# Side-chain substitutions in a minibinder against RecX

The starting design is a helical minibinder of 93 residues, modelled against the regulatory protein RecX from Alteromonadaceae.

Target sequence: MKKVDLNMTDSDRKIIMDSITRMLSRREHAYAELIRKLQQKGFQTNAFVPVLEEYREAGIQSDARFAEMKVRAGAAKGQGPGRVKMDCQQWQVDEHLVEQAIQENEIDWFELALQVRAKKYGIERISDRELRYKQMRFLQYRGFYQDHIEYALSVTEE

Starting binder sequence: MTISEKFKELEEEFKDDKEVSKNFKDLFKQYKDLMKEDEEDDVNINDLDMLMFELAMFIIDFNSKLSKSQAEKLIELLLMLFEFYSRLKKRQQ

Predicted structure:
């Protein structure tokens, strides 16, 4: 039986490996994300999937680490867990990995929501319902959950 | 004119109002961070959507401080970002 049932030579395999390794050396990638990028580069799916499976089984590619990276990147951008979920869902990352990454990190989402509010609006007392609604909508769009938002809006300075 | 050049032009126009300038610089920083990807196809489409929303909020919030020319340039920028978003959405979907 040929080494590669899909007409892949040792040279073709090396080219695919070099491409995947280079992409992963820059950052974590989701499995589905690498499929799309390899297809866009012109590689045949049946040729690269065996290589991609080897990378996943060896732990060189990891959806779990991709989700963890997205949590940290989201927090650094002042984004809440809802935006992290959107980013991971785009690449079909398993929901339990995303929830695990959101829950098993050092990020205080309540404090982050407060910091994001403070940077945008300050922490002056909110006495106007229209102002409170505006700040709530902003934090919602940033992907914070209702309990994070209620905490962030409750903190004031006199 | 590119999106980046439009941002730079407007940033210069807003330099004399500290509140407007600070808020616009934050939008430009978001754009620069979003564009740090090695390839255009790696640009986070959800981050671009957020930037468009926040630019729309900026236009509304500071409307009373904008000249007609400035408002027109900001709307053009929003439309340029939307066109970019539309192209990315098609390529990433």
């Amino acid at each position: 039986m040929k080494k590669v049932d899909l007409n892949m030579t040792d040279s073709d395999r090396k080219i695919i490996m070099d491409s995947i390794t280079r992409m992963l050396s820059r950052r974590e990638h989701a499995y589905a994300e690498l499929i799309r990028k390899l297809q866009q580069k012109g590689f045949q799916t049946n040729a690269f999937v065996p290589v991609l499976e080897e990378y996943r089984e060896a732990g060189i590619q990891s959806d779990a680490r991709f989700a963890e990276m997205k949590v940290r990147a989201g927090a650094a951008k002042g984004q809440g867990p809802g935006r992290v979920k959107m980013d991971c869902q785009q690449w079909q990352v398993d929901e339990h990995l995303v929830e695990q990454a959101i829950q098993e990190n050092e990020i205080d989402w309540f404090e982050l929501a407060l910091q994001v509010r403070a940077k945008k609006y300050g922490i002056e007392r909110i006495s106007d319902r229209e102002l409170r609604y505006k700040q709530m909508r902003f934090l919602q769009y940033r992907g914070f959950y209702q309990d994070h938002i209620e905490y962030a809006l409750s903190v004031t300075e006199e | 004119m590119t999106i980046s050049e439009k941002f730079k032009e407007l940033e210069e126009e807003f330099k004399d109002d500290k509140e407007v300038s600070k808020n616009f610089k934050d939008l430009f920083k978001q754009y620069k961070d979003l564009m740090k990807e090695d390839e255009e196809d790696d640009v986070n489409i959800n981050d671009l959507d957020m930037l468009m929303f926040e630019l729309a909020m900026f236009i509304i919030d500071f409307n009373s401080k904008l000249s007609k020319s400035q408002a027109e340039k900001l709307i053009e920028l929003l439309l340029m970002l939307f066109e970019f978003y539309s192209r990315l959405k098609k390529r990433q979907q």

The binder lays its third helix across a largely basic surface. Its D47, D49, E54 and D61 form salt bridges with target K77, R83, R142 and K134, respectively, while its M50, F53 and M57 pack against a patch that includes target F138 and Y141. The preceding acidic loop reaches target R26, R27 and K37, and the end of helix 4 touches target R36 and Q90.

None of these binders has been made or assayed, so all structures and binding effects are predictions. Each design alters the incumbent, the best binder so far, and is compared with it.

## 1. E39Q

E39Q leaves predicted affinity about the same, and the starting design stays. The loop glutamate only grazes target K41, and glutamine finds no steady partner, so this charge appears dispensable.

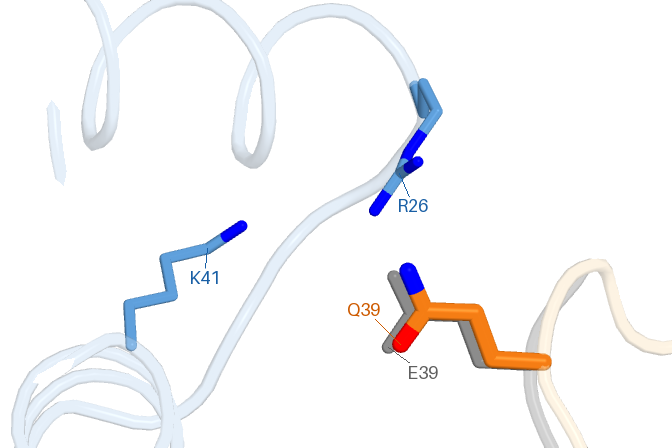
E39Q near target R26 and K41, with the old side chain in gray, the new one in orange and target residues in blue. Only one of the repeated predictions is pictured each time, with dashes for its possible hydrogen bonds; the discussion ignores those that don't recur across predictions.

## 2. N23Y

N23Y ranks level with the incumbent and is not retained. In helix 2, asparagine only brushes target K120, whereas tyrosine packs against it and hydrogen-bonds to its backbone. The added contact brings no evident benefit.

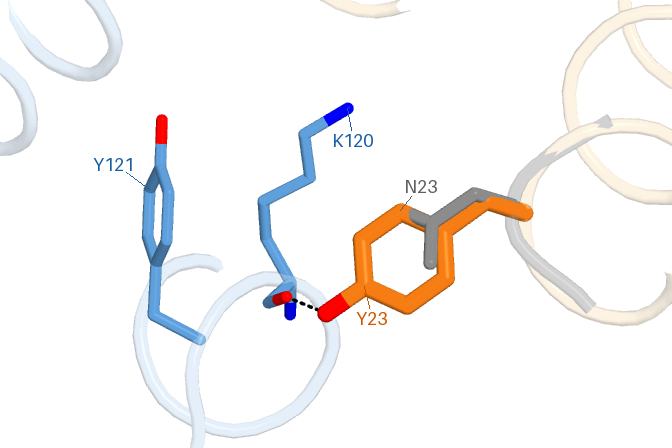
N23Y beside target K120 and Y121.

## 3. D42N

With D42N, predicted affinity falls sharply. The loop aspartate forms salt bridges with target R27 and K37, despite the nearby acidic E33. Asparagine has a similar shape but no charge, and the variant cannot be placed on the target with confidence. The charge probably anchors the loop, so D42 stays.

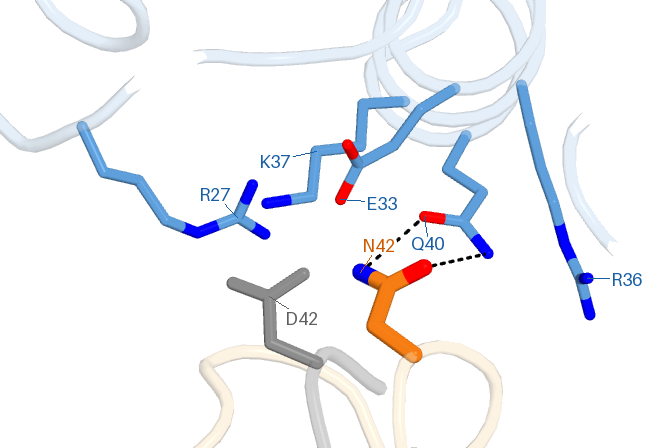
D42N with target R27, E33, R36, K37 and Q40.

## 4. R91L

R91L ranks far higher and becomes the incumbent. Near the end of helix 4, arginine makes a backbone hydrogen bond to target R36; leucine keeps it and adds another to target Q40. Since these bonds use the binder's main chain, the gain may come from removing a positive charge near a basic surface.

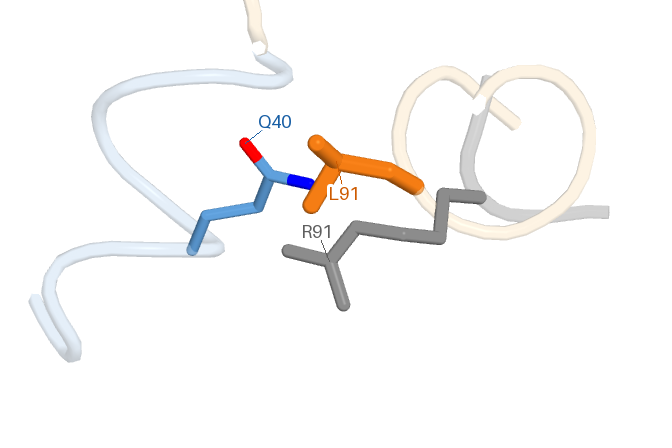
R91L beside target Q40.

## 5. I45S

Predicted affinity decreases with I45S, which is discarded. Both residues, at the start of helix 3, merely graze target Q90, but the adjacent loop rearranges. Binder D41 leaves target R36 and takes over R27 from binder D42, while binder E40 engages target K37 and K41. Isoleucine may help hold the loop in position.

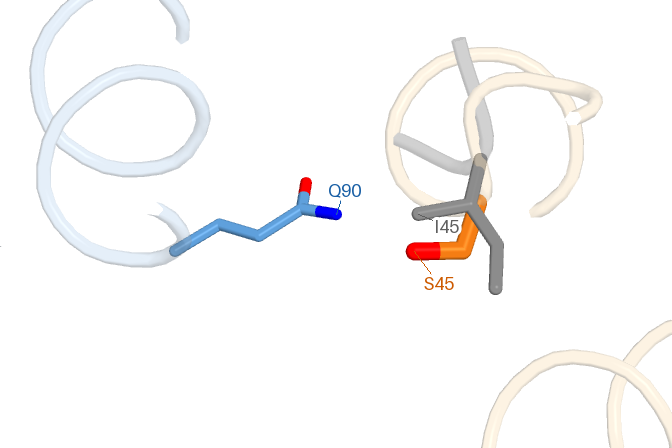
I45S beside target Q90.

## 6. M57E

M57E comes out behind in the prediction, so methionine stays. It packs on target F138 from helix 3, whereas glutamate makes only glancing contact with that ring and target R137. Even with basic residues nearby, this spot seems to favor a nonpolar side chain.

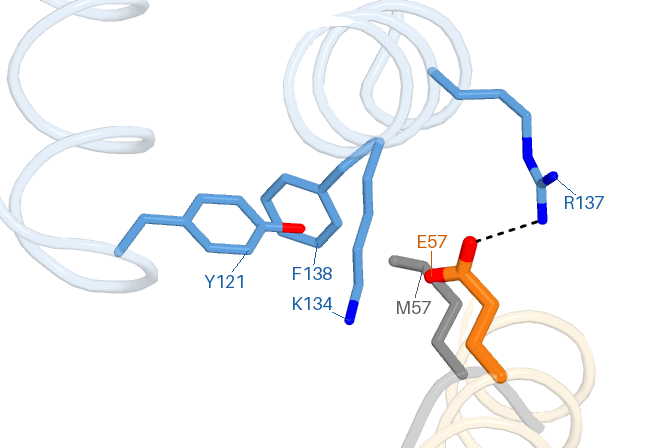
M57E with target Y121, K134, R137 and F138.

## 7. M50L

Predicted affinity rises with M50L, which joins R91L in the incumbent. Methionine in helix 3 packs against target Q79, R83 and R142. Leucine keeps these neighbors and also meets target Y141, suggesting that its branched, less flexible side chain fits the site more snugly.

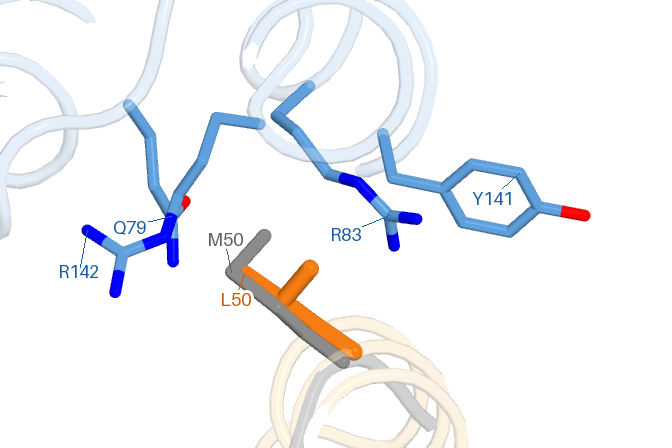
M50L among target Q79, R83, Y141 and R142.

## 8. D38Y

D38Y underperforms badly in silico and is dropped. Although this loop aspartate pairs with target R26 in the starting design, it has no steady partner in the incumbent. Tyrosine finds none either, and binder E40 gains a salt bridge to target R26. These contacts do not explain so large a loss.

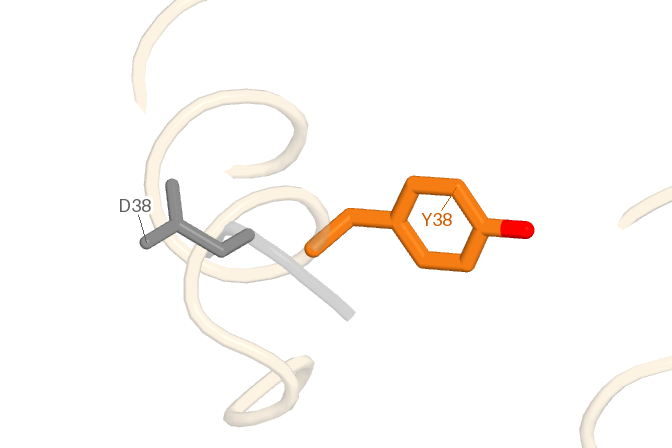
D38Y with the old binder laid onto the new pose and no target residue close enough to draw.

## 9. K65R

K65R makes no appreciable difference to the ranking, and lysine stays. Neither residue at this helix 3 position holds a contact with the target, consistent with a neutral exchange of positive side chains.

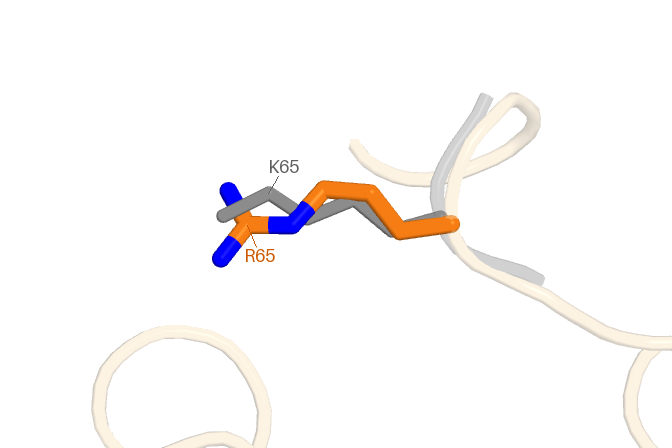
K65R, with no target residue near enough to show.

## 10. D47R

D47R ranks far lower and is rejected. The helix 3 aspartate packs on target K77, forms a salt bridge with it and hydrogen-bonds to target Q79, although it lies near the target's acidic D87. Arginine makes no lasting contact, and the binder adopts a different pose. Reversing the charge plausibly turns attraction to K77 into repulsion.

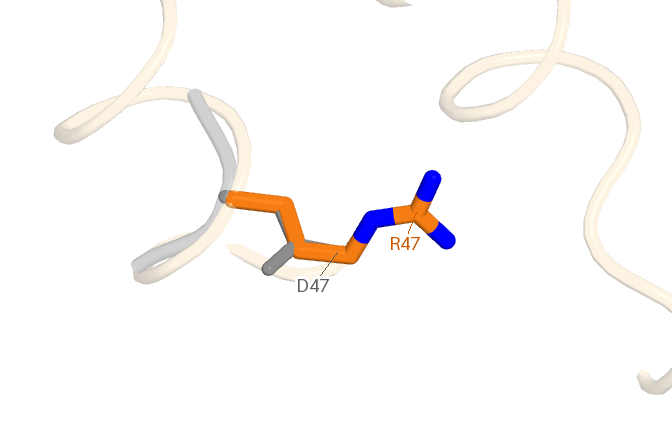
D47R with the old binder superposed on the new pose and no target residue within drawing range.

## 11. I45M

I45M lowers predicted affinity and is not kept. Methionine loses isoleucine's light touch on target Q90, and binder D41 replaces D42 in the salt bridges to target R27 and K37. Since serine also shifts the loop, isoleucine's branched shape may matter more than hydrophobicity alone.

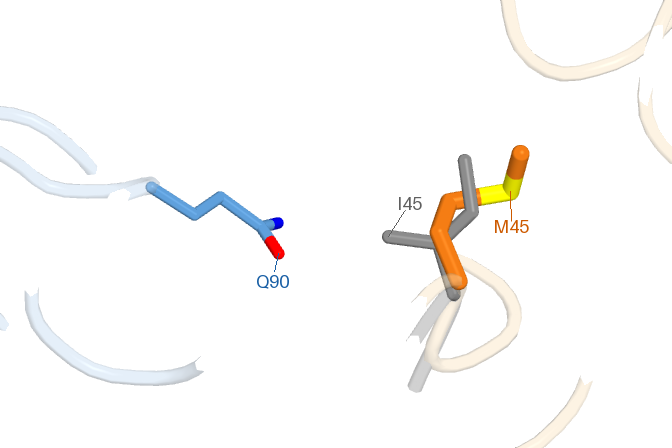
I45M near target Q90.

## 12. D61N

The incumbent comes out ahead of D61N in the prediction. On helix 3, the salt bridge to target K134 becomes a hydrogen bond, which is expected to be weaker. Binder D41 also displaces D42 at target R27 and K37, so the loss may not be entirely local.

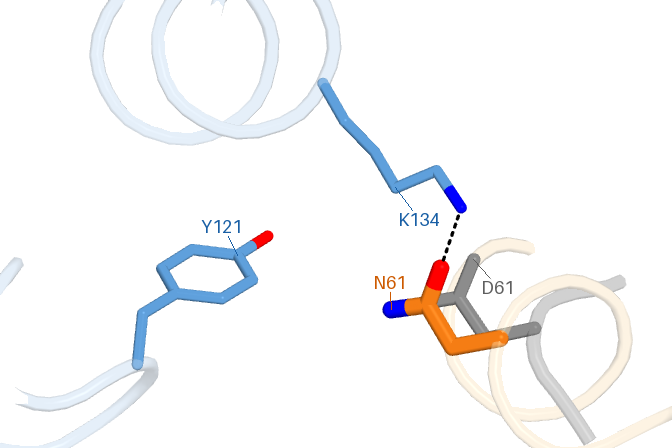
D61N with target Y121 and K134.

## 13. D47E

Predicted affinity falls with D47E, so aspartate stays. Glutamate preserves the packing and salt bridge with target K77 but loses the hydrogen bond to target Q79. New packing of binder D49 on target Y141 does not compensate. Alongside D47R, this suggests that the site needs both a negative charge and a short reach.

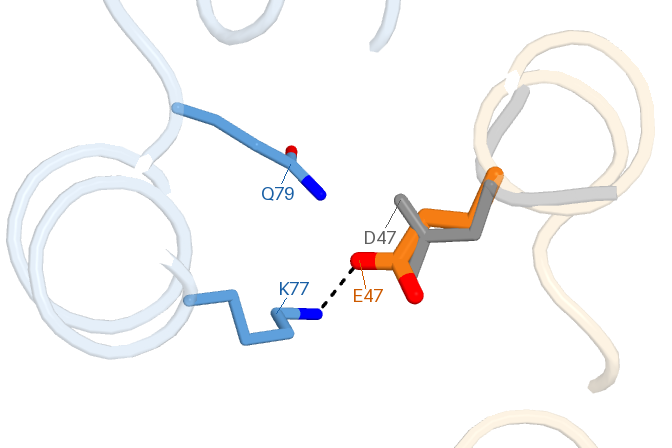
D47E beside target K77 and Q79.

## 14. E54I

E54I underperforms in silico and is set aside. Like glutamate, isoleucine packs on target F138 from helix 3, but it cannot form the salt bridge to target R142, a likely cause of the loss. The loop also shifts: binder D42 releases target R27 and K37, while binder D41 and E40 pair with target R27 and R26, respectively.

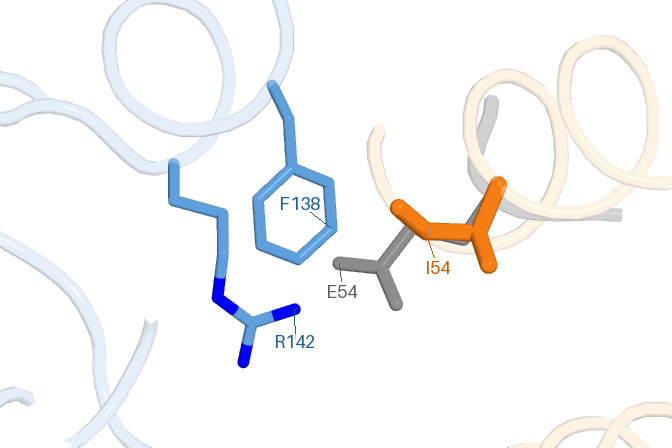
E54I with target F138 and R142.

## 15. D41L

Predicted affinity holds roughly steady with D41L, and the incumbent stands. The loop aspartate only skims target K37 and Q40, whereas leucine packs on both and on target R36. Binder L91 meanwhile loses its backbone hydrogen bond to Q40, which may offset the added packing.

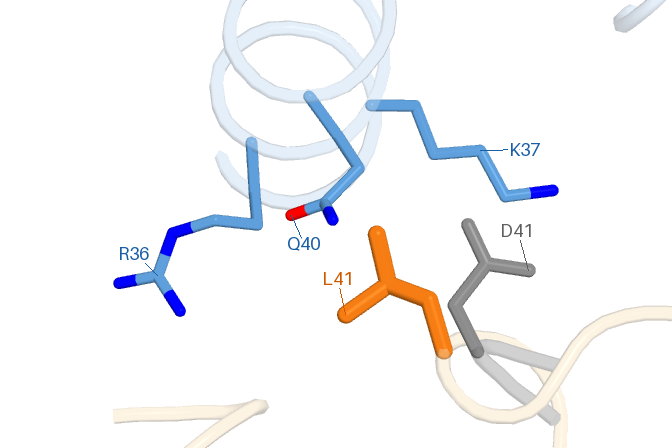
D41L against target R36, K37 and Q40.

## 16. L91A

L91A ranks alongside the incumbent, which keeps leucine. Alanine preserves the backbone hydrogen bond to target Q40, and binder M57 gains packing on target K134. Because so small a side chain suffices, the benefit of R91L probably comes mainly from losing arginine.

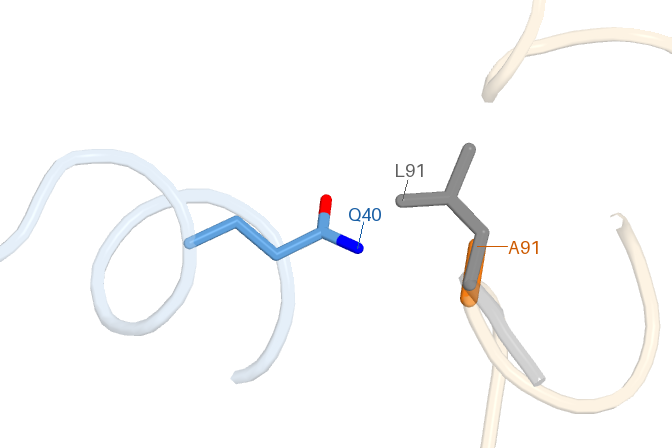
L91A beside target Q40.

## 17. N44W

Predicted affinity decreases steeply with N44W, and it is not adopted. The loop asparagine hydrogen-bonds to target D87; tryptophan instead packs on target K70, Q90 and W91. Binder D42 again yields target R27 and K37 to binder D41. The bulky ring appears to cost both a specific polar bond and the loop's alignment.

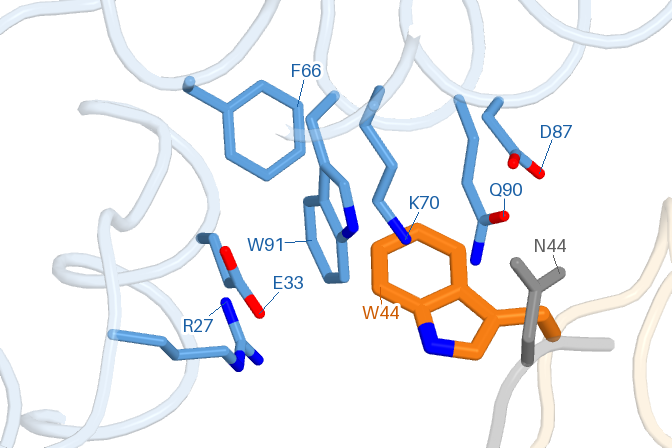
N44W with target R27, E33, F66, K70, D87, Q90 and W91.

## The final design and what RecX favors

The best design is R91L + M50L, which ranks far higher than the start and has a confidently predicted interface.

Final binder sequence: MTISEKFKELEEEFKDDKEVSKNFKDLFKQYKDLMKEDEEDDVNINDLDLLMFELAMFIIDFNSKLSKSQAEKLIELLLMLFEFYSRLKKLQQ

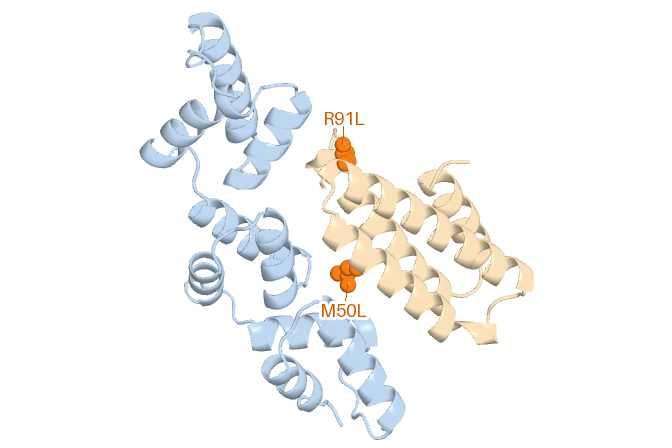
The final complex, with the target in pale blue, the binder in pale orange and the substituted side chains as orange spheres.

The predictions favor acidic binder residues placed precisely against the target's basic ones: D42 at R27 and K37, D47 at K77 and Q79, E54 at R142, and D61 at K134. Among these, nonpolar packing is preferred, with binder L50 reaching target Y141 and binder M57 resting on target F138. Binder N46, D49, F53 and Q92 also contribute contacts, but their preferences are untested.

Around the binder's loop, the predictions favor the small polar N44 facing target D87, isoleucine at 45 and, for unclear reasons, aspartate over tyrosine at 38. Binder position 91 contacts the target through its backbone and appears best left uncharged, with leucine or alanine serving about equally.

The changes to avoid are neutralizing the paired acids, lengthening or reversing the charge of binder D47, placing an acid at 57 and crowding position 44. Extra packing at binder positions 23 and 41 brings no predicted gain, so preserving the charge pairs while refining the nonpolar fit is the better-supported approach.